The binder covers a patch of helices and loops on a DUF4406 domain-containing protein from Bacteroidota. The patch mixes charged side chains, exposed backbone and small nonpolar surfaces, and the binder is an antibody Fv that reaches it with both variable domains. All structures and outcomes here are model predictions, untested by experiment.

Target sequence: MKKCYIAGYIGDLPAEIYTANFEAAKQEVIALGFEPVSPLDLPHCHNRTWCDYMREDLIALLSCHSVYALRNWRKSPGATIEINLALSVGIHIIHQL

Starting Fv: VH: QVQLQESGPGLVKPSQTLSLTCTVSGYSITSELLWNWIRQHPGKGLEWIGYINSIGVTEYNPSLKSRVTISRDTSKNQFSLKLSSVTAADTAVYYCARLGGKHQYWGQGTLVTVSS VL: DVVMTQSPLSLPVTLGQPASISCRSSQSLSFGNVNNYLEWFQQRPGQSPRLLIYGVSYRASGVPDRFSGSGSGTDFTLKISRVEAEDVGVYYCYQQFNSLDTFGQGTKLEIK

The two are predicted to dock like this:
């Protein structure tokens, strides 16, 4: 099954808000016939900087066939980096409606 | 503690550029947060102007977009608003704010009057 | 653009009685089962606005439990179960559904 990375805004949103957003996105990705890859599920198992987590997330993105861009992704510096990388390397972008 | 403080001229002449700066203390503007400008006309409601994020991406209210620039100076931990070609209709209290989370912070607001 | 429309714009209320403020969006603020892009702000006379409700129904820190939010899709409501003198001010709904945020026009609550 082709993998689809989920790119969206977290910022300082309350956990109940961003968790719900990403979980709904997983279900939408499954409905499209893809295996969801959420950055919330990645094993960020080291006490690392934002840059270290960003690198781990980009590695996961590069293993995906497509990226699912959440509606508010432009608010996120991390998602902006992910979408720009996807454009540069030919990873297909699917926009949440 | 996070604090936001607006600064800039309180009086601007028509056709000139309104320029305000928000100084942030207790938190870095390079964090993954949204730094907003909002205004409130005398006796009226709040109007969102736009935001800038930690890597400089901006979004602006479409009604103001042609005249607005929001920028940042990370070395001073500041973000700024420029509004060009002002008229009396731009007279308002201007707020800077950190919005979009359960902990939100607003400046005190600064009145800018556009008058000859 | 998402337009937020509040009603009423002026709300005189007897002290101790309930109050209700409506906010309607020009497009749905829900997708799938997610319904969490609507906030309410309170602005007391002479003060900066403060967050009252986030995610449609969650009270911000320090907000009394007499305030509650509800709604989905295009229709949202802020309720005050018993209005107190300190509740005088203007109330705004605010959407952050996409990257272009908007406020409602405001509802002025006064004690009659």
């Amino acid at each position: 099954m082709k993998k689809c990375y989920i790119a969206g805004y977290i910022g300082d949103l309350p956990a109940e808000i961003y968790t719900a957003n990403f979980e709904a996105a997983k279900q939408e990705v499954i409905a499209l016939g893809f295996e969801p890859v959420s950055p919330l599920d990645l094993p960020h198992c080291h006490n690392r900087t934002w840059c270290d987590y960003m690198r781990e997330d980009l590695i996961a993105l590069l293993s995906c066939h497509s990226v699912y861009a959440l509606r508010n992704w432009r608010k996120s510096p991390g998602a902006t980096i992910e979408i720009n990388l996807a454009l540069s390397v030919g990873i297909h972008i699917i926009h949440q409606l | 503690q996070v604090q936001l403080q607006e600064s800039g001229p309180g009086l601007v002449k028509p056709s000139q550029t309104l320029s305000l700066t928000c100084t942030v203390s207790g938190y870095s503007i390079t964090s993954e947060l949204l730094w907003n400008w909002i205004r409130q006309h005398p006796g009226k409601g709040l109007e969102w102007i736009g935001y800038i994020n930690s890597i400089g991406v901006t979004e602006y209210n479409p009604s103001l977009k042609s005249r607005v620039t929001i920028s940042r100076d990370t070395s001073k931990n500041q973000f700024s608003l420029k509004l060009s070609s002002v008229t009396a209709a731009d007279t308002a209290v201007y707020y800077c704010a950190r919005l979009g989370g359960k902990h939100q912070y607003w400046g005190q607001g600064t009145l800018v009057t556009v008058s000859s | 653009d998402v337009v937020m429309t509040q009603s009423p714009l002026s709300l005189p209320v007897t002290l101790g009685q309930p109050a209700s403020i409506s906010c309607r969006s020009s497009q749905s603020l829900s997708f799938g089962n997610v319904n969490n892009y609507l906030e309410w702000f309170q602005q007391r006379p002479g003060q900066s606005p403060r967050l009252l409700i986030y995610g449609v129904s969650y009270r911000a820190s320090g907000v009394p439990d007499r305030f509650s939010g509800s709604g989905s899709g295009t229709d949202f409501t802020l309720k005050i179960s018993r209005v107190e003198a300190e509740d005088v001010g203007v109330y705004y709904c605010y959407q952050q559904f996409n990257s272009l945020d908007t406020f409602g026009q405001g509802t002025k609550l006064e004690i009659k």

Binder residues carry the prefix H: for the heavy chain or L: for the light chain, and target residues have none. Numbering runs sequentially along each chain and follows no antibody scheme.

One part of the patch is the loop containing Y9, G11, D12, L13 and P14, which leads into a helix bearing E16, I17, A20, N21, A24 and E28. Another runs from R71 to T80 and is rich in positive charge. In the starting model, the heavy chain lies against Y9, D12, P14, K75, P77 and T80 and also reaches W50, with H:R98 forming a salt bridge to D12. The light chain covers the helix and R71, and L:D101 pairs with K75. Each step mutates the best design so far, called the parent, and is compared with it.

Step 1, H:S54T, is predicted to impair binding. The serine in CDR-H2 only grazes P77, and the threonine variant cannot be placed on the target with confidence. An added branching methyl group might crowd the loop or shift its conformation, but without a reliable structure the cause stays open. The parent keeps serine.

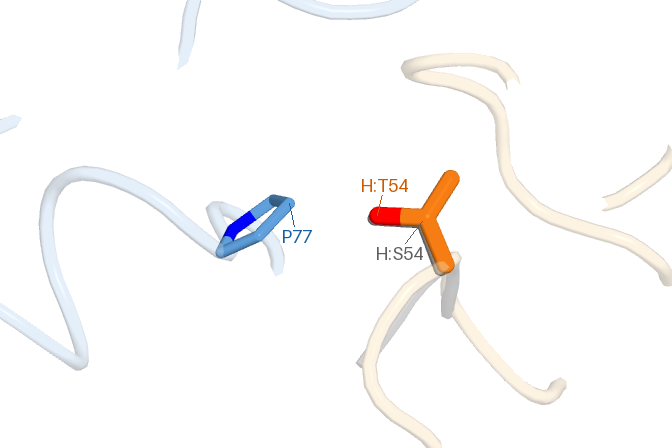
H:S54T beside P77, with the old side chain in gray, the new one in orange and target residues in blue. Here and below, any dashes link polar atoms that lie close in one sampled model; the text follows the consensus of the predictions, so the two can differ.

Step 2, H:L34R + H:I55V, scores far below the parent. H:L34 in CDR-H1 rests against Y9 and K75, while H:I55 in CDR-H2 covers P77 and T80. Again the variant has no dependable bound structure. Arginine would plausibly bring positive charge close to K75, and valine would offer less nonpolar surface than isoleucine, but the two effects cannot be separated. Both mutations are discarded.

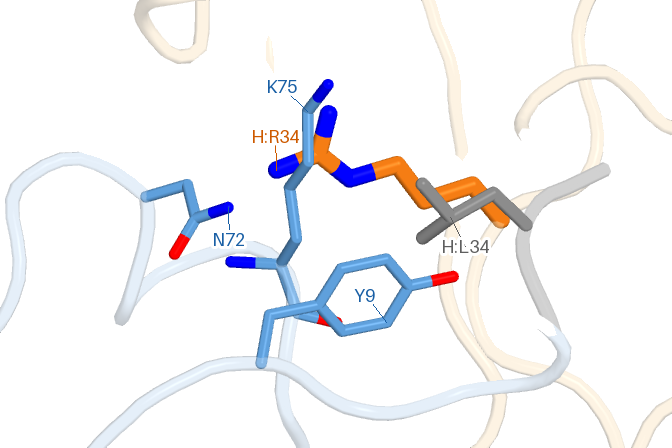
H:L34R near Y9, N72 and K75, with the variant laid onto the parent's pose.

In step 3, L:Y54I + L:F97G is expected to enhance affinity. At framework position L:54, tyrosine contacts P14 and hydrogen bonds to E16; isoleucine gives up that bond but meets both P14 and I17, a natural match for an aliphatic side chain. In CDR-L3, glycine removes the ring that lay against R71.

The interface also shifts elsewhere. The H:G100 backbone gains a hydrogen bond to Y9 and H:K102 gains a backbone-to-backbone bond with D12, while light-chain contacts with E16, N21 and E28 are lost. Shedding two large rings may let the Fv settle closer to the D12 loop, though neither mutation can be credited alone. This variant becomes the parent.

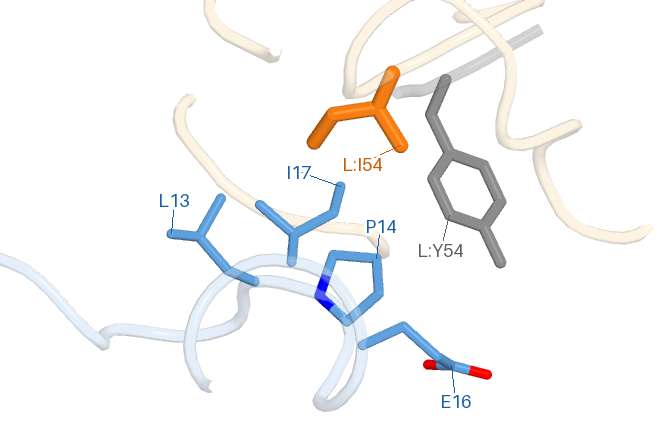
L:Y54I among L13, P14, E16 and I17.

Step 4, L:N33Y + L:G97A, leaves predicted binding about unchanged. The CDR-L1 asparagine is at the fringe of A24 and E28, and the tyrosine finds no lasting partner. Alanine at L:97 brushes R71 just as glycine does. Elsewhere, L:Y37 engages R71 and H:E59 meets R74, but H:H103 loses a hydrogen bond to D12 and L:Y58 leaves P14. These changes may offset one another, and the parent stays.

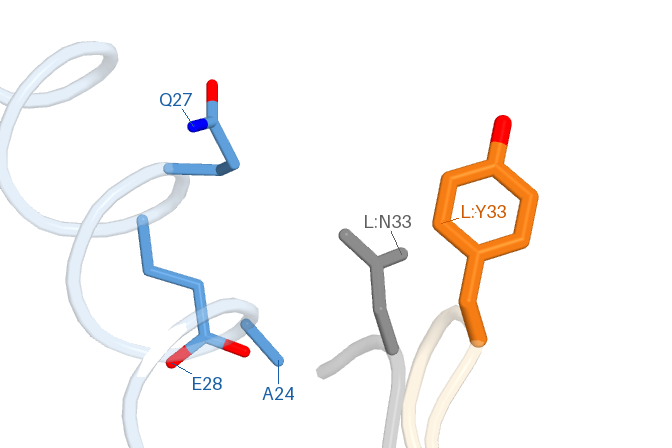
L:N33Y near A24, Q27 and E28.

Step 5, H:Y51R + H:N53L, is computed to be unfavorable. In CDR-H2, the H:Y51 ring lies against K75, and arginine replaces this contact with a positive charge close to the lysine's own. H:N53, only loosely associated with R74 through P77 in this parent, becomes a leucine resting on P77, and H:L33 loses contact with D12. Charge repulsion is a reasonable explanation, although the leucine may contribute. Neither mutation is kept.

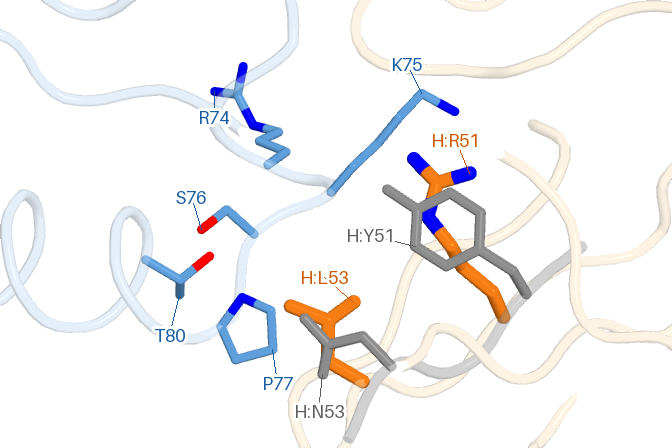
H:Y51R + H:N53L beside R74, K75, S76, P77 and T80.

Step 6, L:Q96V, is predicted to improve binding. The CDR-L3 glutamine makes only glancing contact with K75. With valine in its place, the backbone at L:96 hydrogen bonds to N72, and that of neighboring L:G97 to R71. L:Y58 also moves from P14 to E16 and I17. Because the new bonds come from the main chain, valine probably acts indirectly: a beta-branched residue restricts backbone conformation and may help position the loop. The mutation is carried forward.

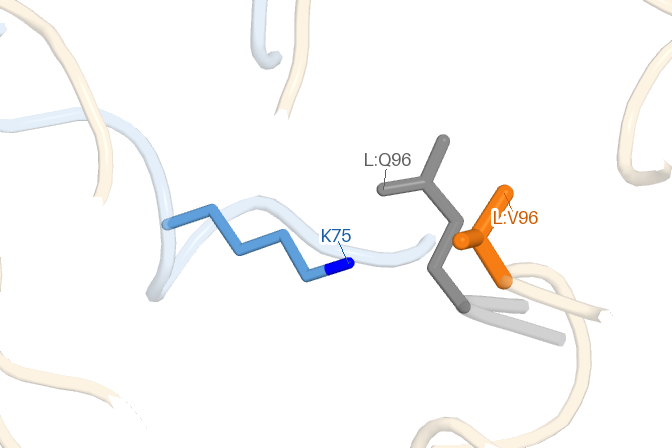
L:Q96V next to K75.

With L:F31H in step 7, the design scores about level with the parent. Phenylalanine and histidine both lie against R71 from CDR-L1. Either flat ring can apparently provide this contact, and the more polar one adds no evident advantage. Phenylalanine stays.

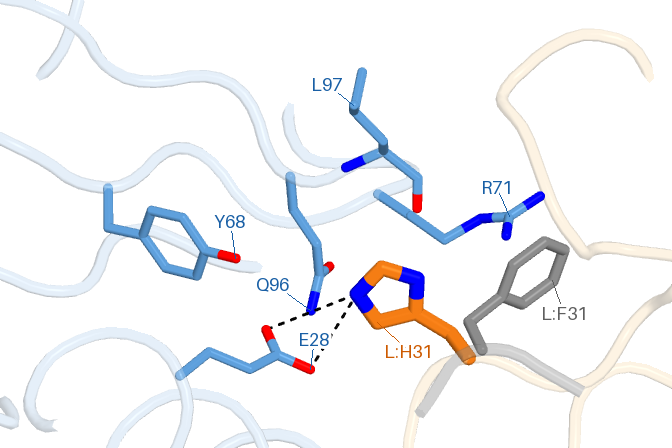
L:F31H with R71 and the nearby E28, Y68, Q96 and L97.

Step 8, H:K102N, is computed to be roughly neutral. This CDR-H3 lysine contacts D12 and P14 and shares a backbone-to-backbone hydrogen bond with D12. Asparagine loses the packing against D12 but preserves the bond and the P14 contact. The lysine's charge therefore seems to matter little, despite the nearby aspartate. The parent is unchanged.

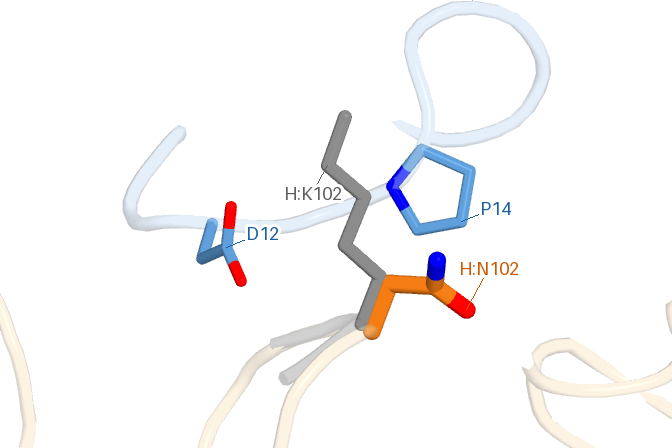
H:K102N beside D12 and P14.

At the same position, step 9 introduces H:K102G, which is expected to reduce affinity. Glycine keeps the backbone pairing with D12 and even adds a main-chain bond to it. However, the packing against D12 and P14 disappears, and neighboring H:H103 loses its hydrogen bonds to D12. Read alongside the asparagine result, this suggests that a side chain is useful here for covering P14 and steadying the loop, which glycine makes more flexible. Lysine is retained.

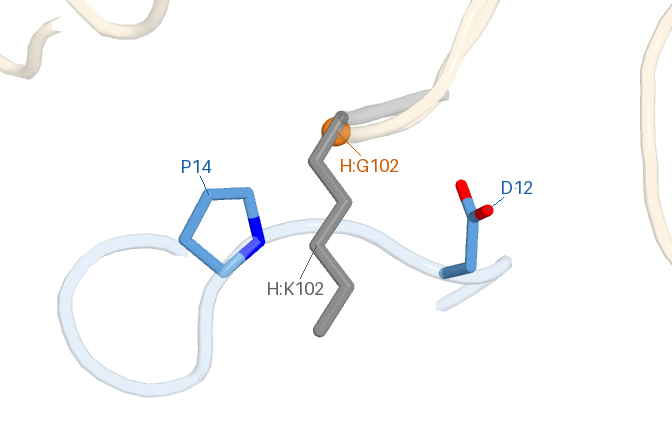
H:K102G beside D12 and P14.

Step 10, H:E32R + L:Y37L, is predicted to impair binding severely. H:E32 in CDR-H1 hydrogen bonds to W50 and lies against W50 and P77; arginine abandons these for a bond to the G11 backbone. L:Y37 in CDR-L1 lightly contacts N21, R71 and N72, whereas leucine has no consistent partner. Some new packing appears, but the CDR-L3 backbone bonds to R71 and N72 are lost. The charge reversal, the missing ring or both may disturb the way the Fv sits, and the pair is dropped.

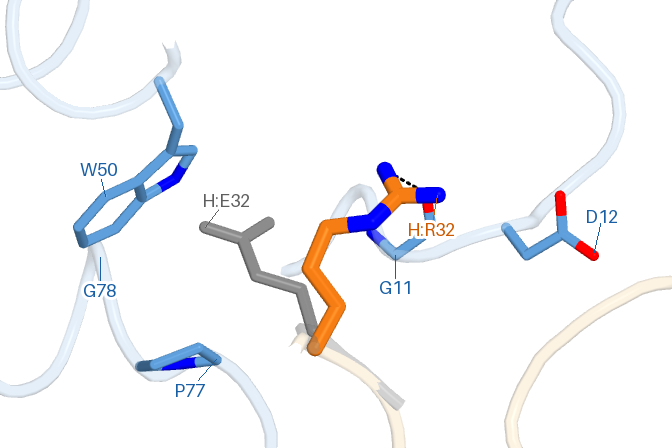
H:E32R among G11, D12, W50, P77 and G78.

For step 11, H:R98L + H:K102L, the predicted affinity is essentially the parent's. Leucine at H:98 in CDR-H3 gives up the salt bridge to D12 and no longer engages the target. Leucine at H:102 keeps the backbone pairing and the P14 contact and adds a main-chain bond to D12, against which H:H103 now packs. Either the salt bridge contributes little or these gains compensate for it. As with asparagine, a side chain that reaches P14 appears acceptable at H:102. The parent stands.

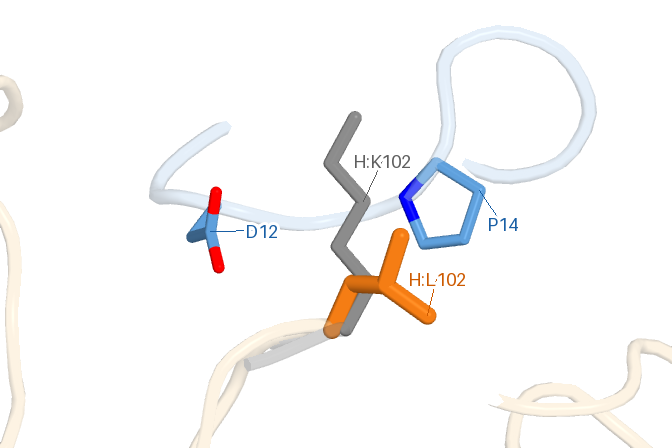
H:K102L beside D12 and P14.

Step 12, L:N36Y, scores far below the parent. This CDR-L1 asparagine lies against I17 and hydrogen bonds to N21. Tyrosine contacts I17 and A20 but loses the bond. More distant interactions go too: H:E32 packing with W50, the H:R98 salt bridge to D12 and the L:G97 bond to R71. The likely reading is that a compact polar residue fits against this helix, whereas a large ring displaces the Fv. Asparagine remains.

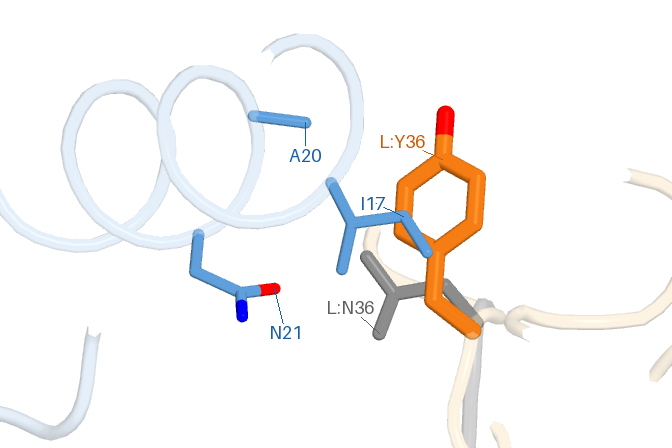
L:N36Y against I17, A20 and N21.

In step 13, H:Y51L is computed to be unfavorable. Leucine hardly reaches K75, which the tyrosine covers. The hydrogen bond that H:N53 makes to the K75 backbone in this parent is lost, as is the L:G97 bond to R71. Leucine brings no charge, so avoiding repulsion is evidently not enough at H:51; the reach and flat face of a ring seem to matter. The mutation is not kept.

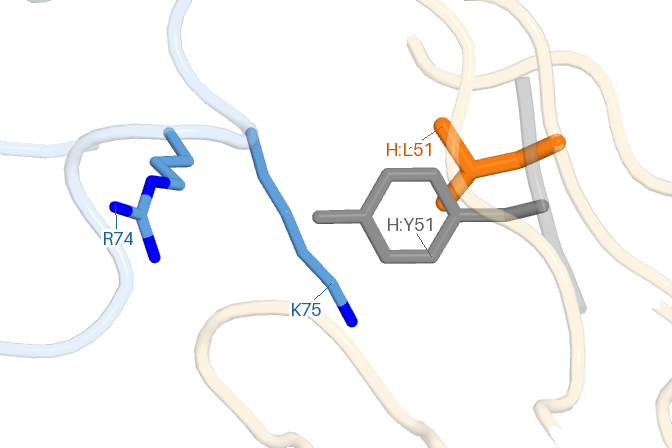
H:Y51L near R74 and K75.

Step 14, H:Y51W + L:S99D, is expected to enhance affinity. Tryptophan extends the contact from K75 alone to both R74 and K75. In CDR-L3, a serine with no regular target contact becomes an aspartate that forms a salt bridge with R74, although the L:G97 bond to R71 is lost. Both substitutions suit long basic side chains, one offering an aromatic face and the other an opposite charge. Their individual shares are unknown, and both enter the parent.

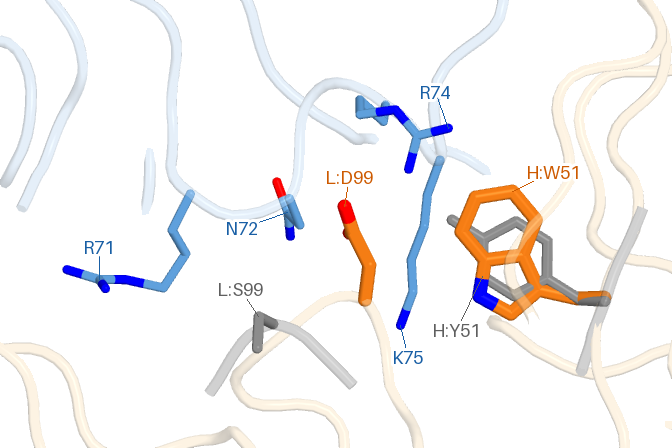
H:Y51W + L:S99D around R71, N72, R74 and K75.

Step 15, H:L33A + H:G100F, scores above the parent. Alanine in CDR-H1 relinquishes the leucine's contacts with G11 and D12. In CDR-H3, the glycine's backbone bond to Y9 gives way to a phenyl ring nestled among Y9, L13, N72 and K75. H:L34 gains contact with Y9 and H:K102 adds a backbone bond to D12, while H:E32 shifts from W50 to G11. The ring plausibly fills a space between the target's two loops, and the smaller alanine may help accommodate it, but neither is tested alone. The pair is carried forward.

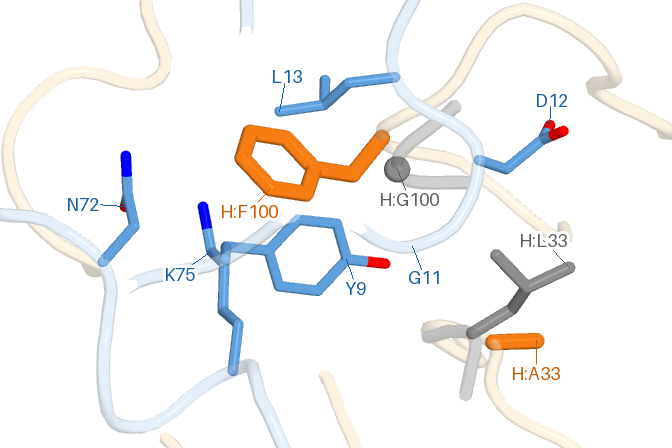
H:L33A + H:G100F with Y9, G11, D12, L13, N72 and K75.

Step 16, H:V57E + L:G55W, is predicted to impair binding. In CDR-H2, glutamate turns a marginal contact with R74 into packing and a salt bridge. In CDR-L2, tryptophan covers L13 and I17, where glycine merely skims I17. Yet H:F100 loses L13 and L:V34 loses N21. The tryptophan may compete with H:F100 for L13, and R74 may have little to gain from another acidic partner, though the contacts do not settle this. Locally attractive interactions need not add up to a better interface, and the parent is kept.

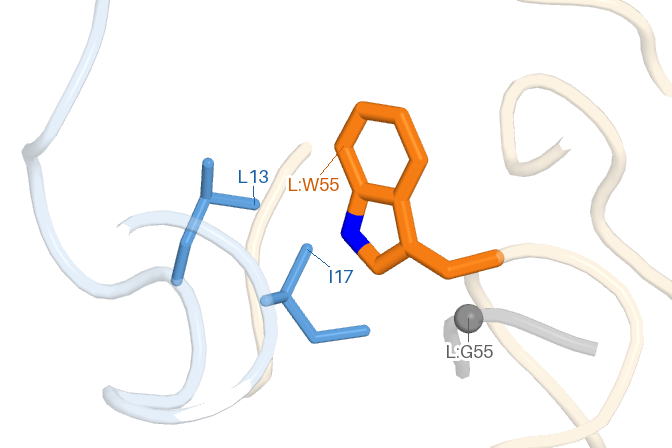
L:G55W beside L13 and I17.

The best design is thus the one from step 15, carrying H:L33A + H:Y51W + H:G100F + L:Y54I + L:Q96V + L:F97G + L:S99D. It scores far above the starting Fv, and its interface is modelled with confidence. In this model R74 pairs with H:E59, while the L:D99 salt bridge is no longer evident. The L:G97 bond to R71 is present again, so individual contacts should be read with some caution.

Final Fv: VH: QVQLQESGPGLVKPSQTLSLTCTVSGYSITSEALWNWIRQHPGKGLEWIGWINSIGVTEYNPSLKSRVTISRDTSKNQFSLKLSSVTAADTAVYYCARLFGKHQYWGQGTLVTVSS VL: DVVMTQSPLSLPVTLGQPASISCRSSQSLSFGNVNNYLEWFQQRPGQSPRLLIIGVSYRASGVPDRFSGSGSGTDFTLKISRVEAEDVGVYYCYQVGNDLDTFGQGTKLEIK

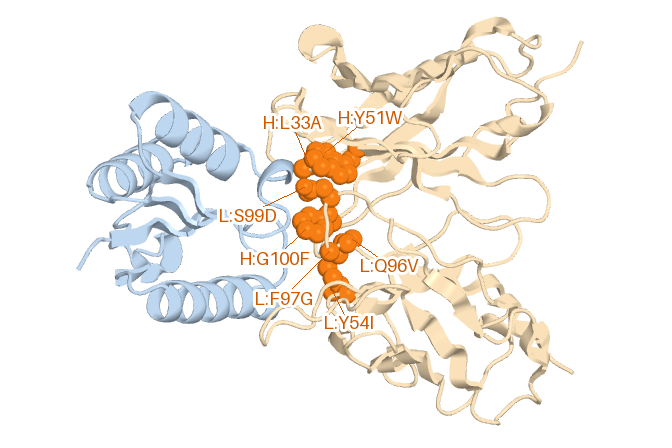
The whole final complex, with the target in pale blue, the binder in pale orange and side chains that differ from the start as orange spheres.

For this target, the predictions favor aromatic and acidic residues around R74 and K75: a large ring at H:51, with carboxylates at H:E59 and L:D101. The best design also places a phenyl ring at H:100 between Y9, L13, N72 and K75, and aliphatic side chains at H:34 against Y9 and K75, at H:55 against P77 and T80, and at L:54 against P14 and I17. Backbone hydrogen bonds matter as well. CDR-L3 reaches R71 and N72 with valine at L:96 and a small residue at L:97, and CDR-H3 pairs with D12, supported by H:H103 and by a side chain at H:102 that covers P14, whether charged or not. At the helix, the predictions favor a compact hydrogen-bonding residue at L:36 facing N21.

They argue against a bulky ring at L:36, glycine at H:102, leucine at H:51 and threonine at H:54. With less certainty, because these mutations come in pairs, they also discourage arginine at H:32, H:34 or H:51, and added bulk at L:55 that competes for L13.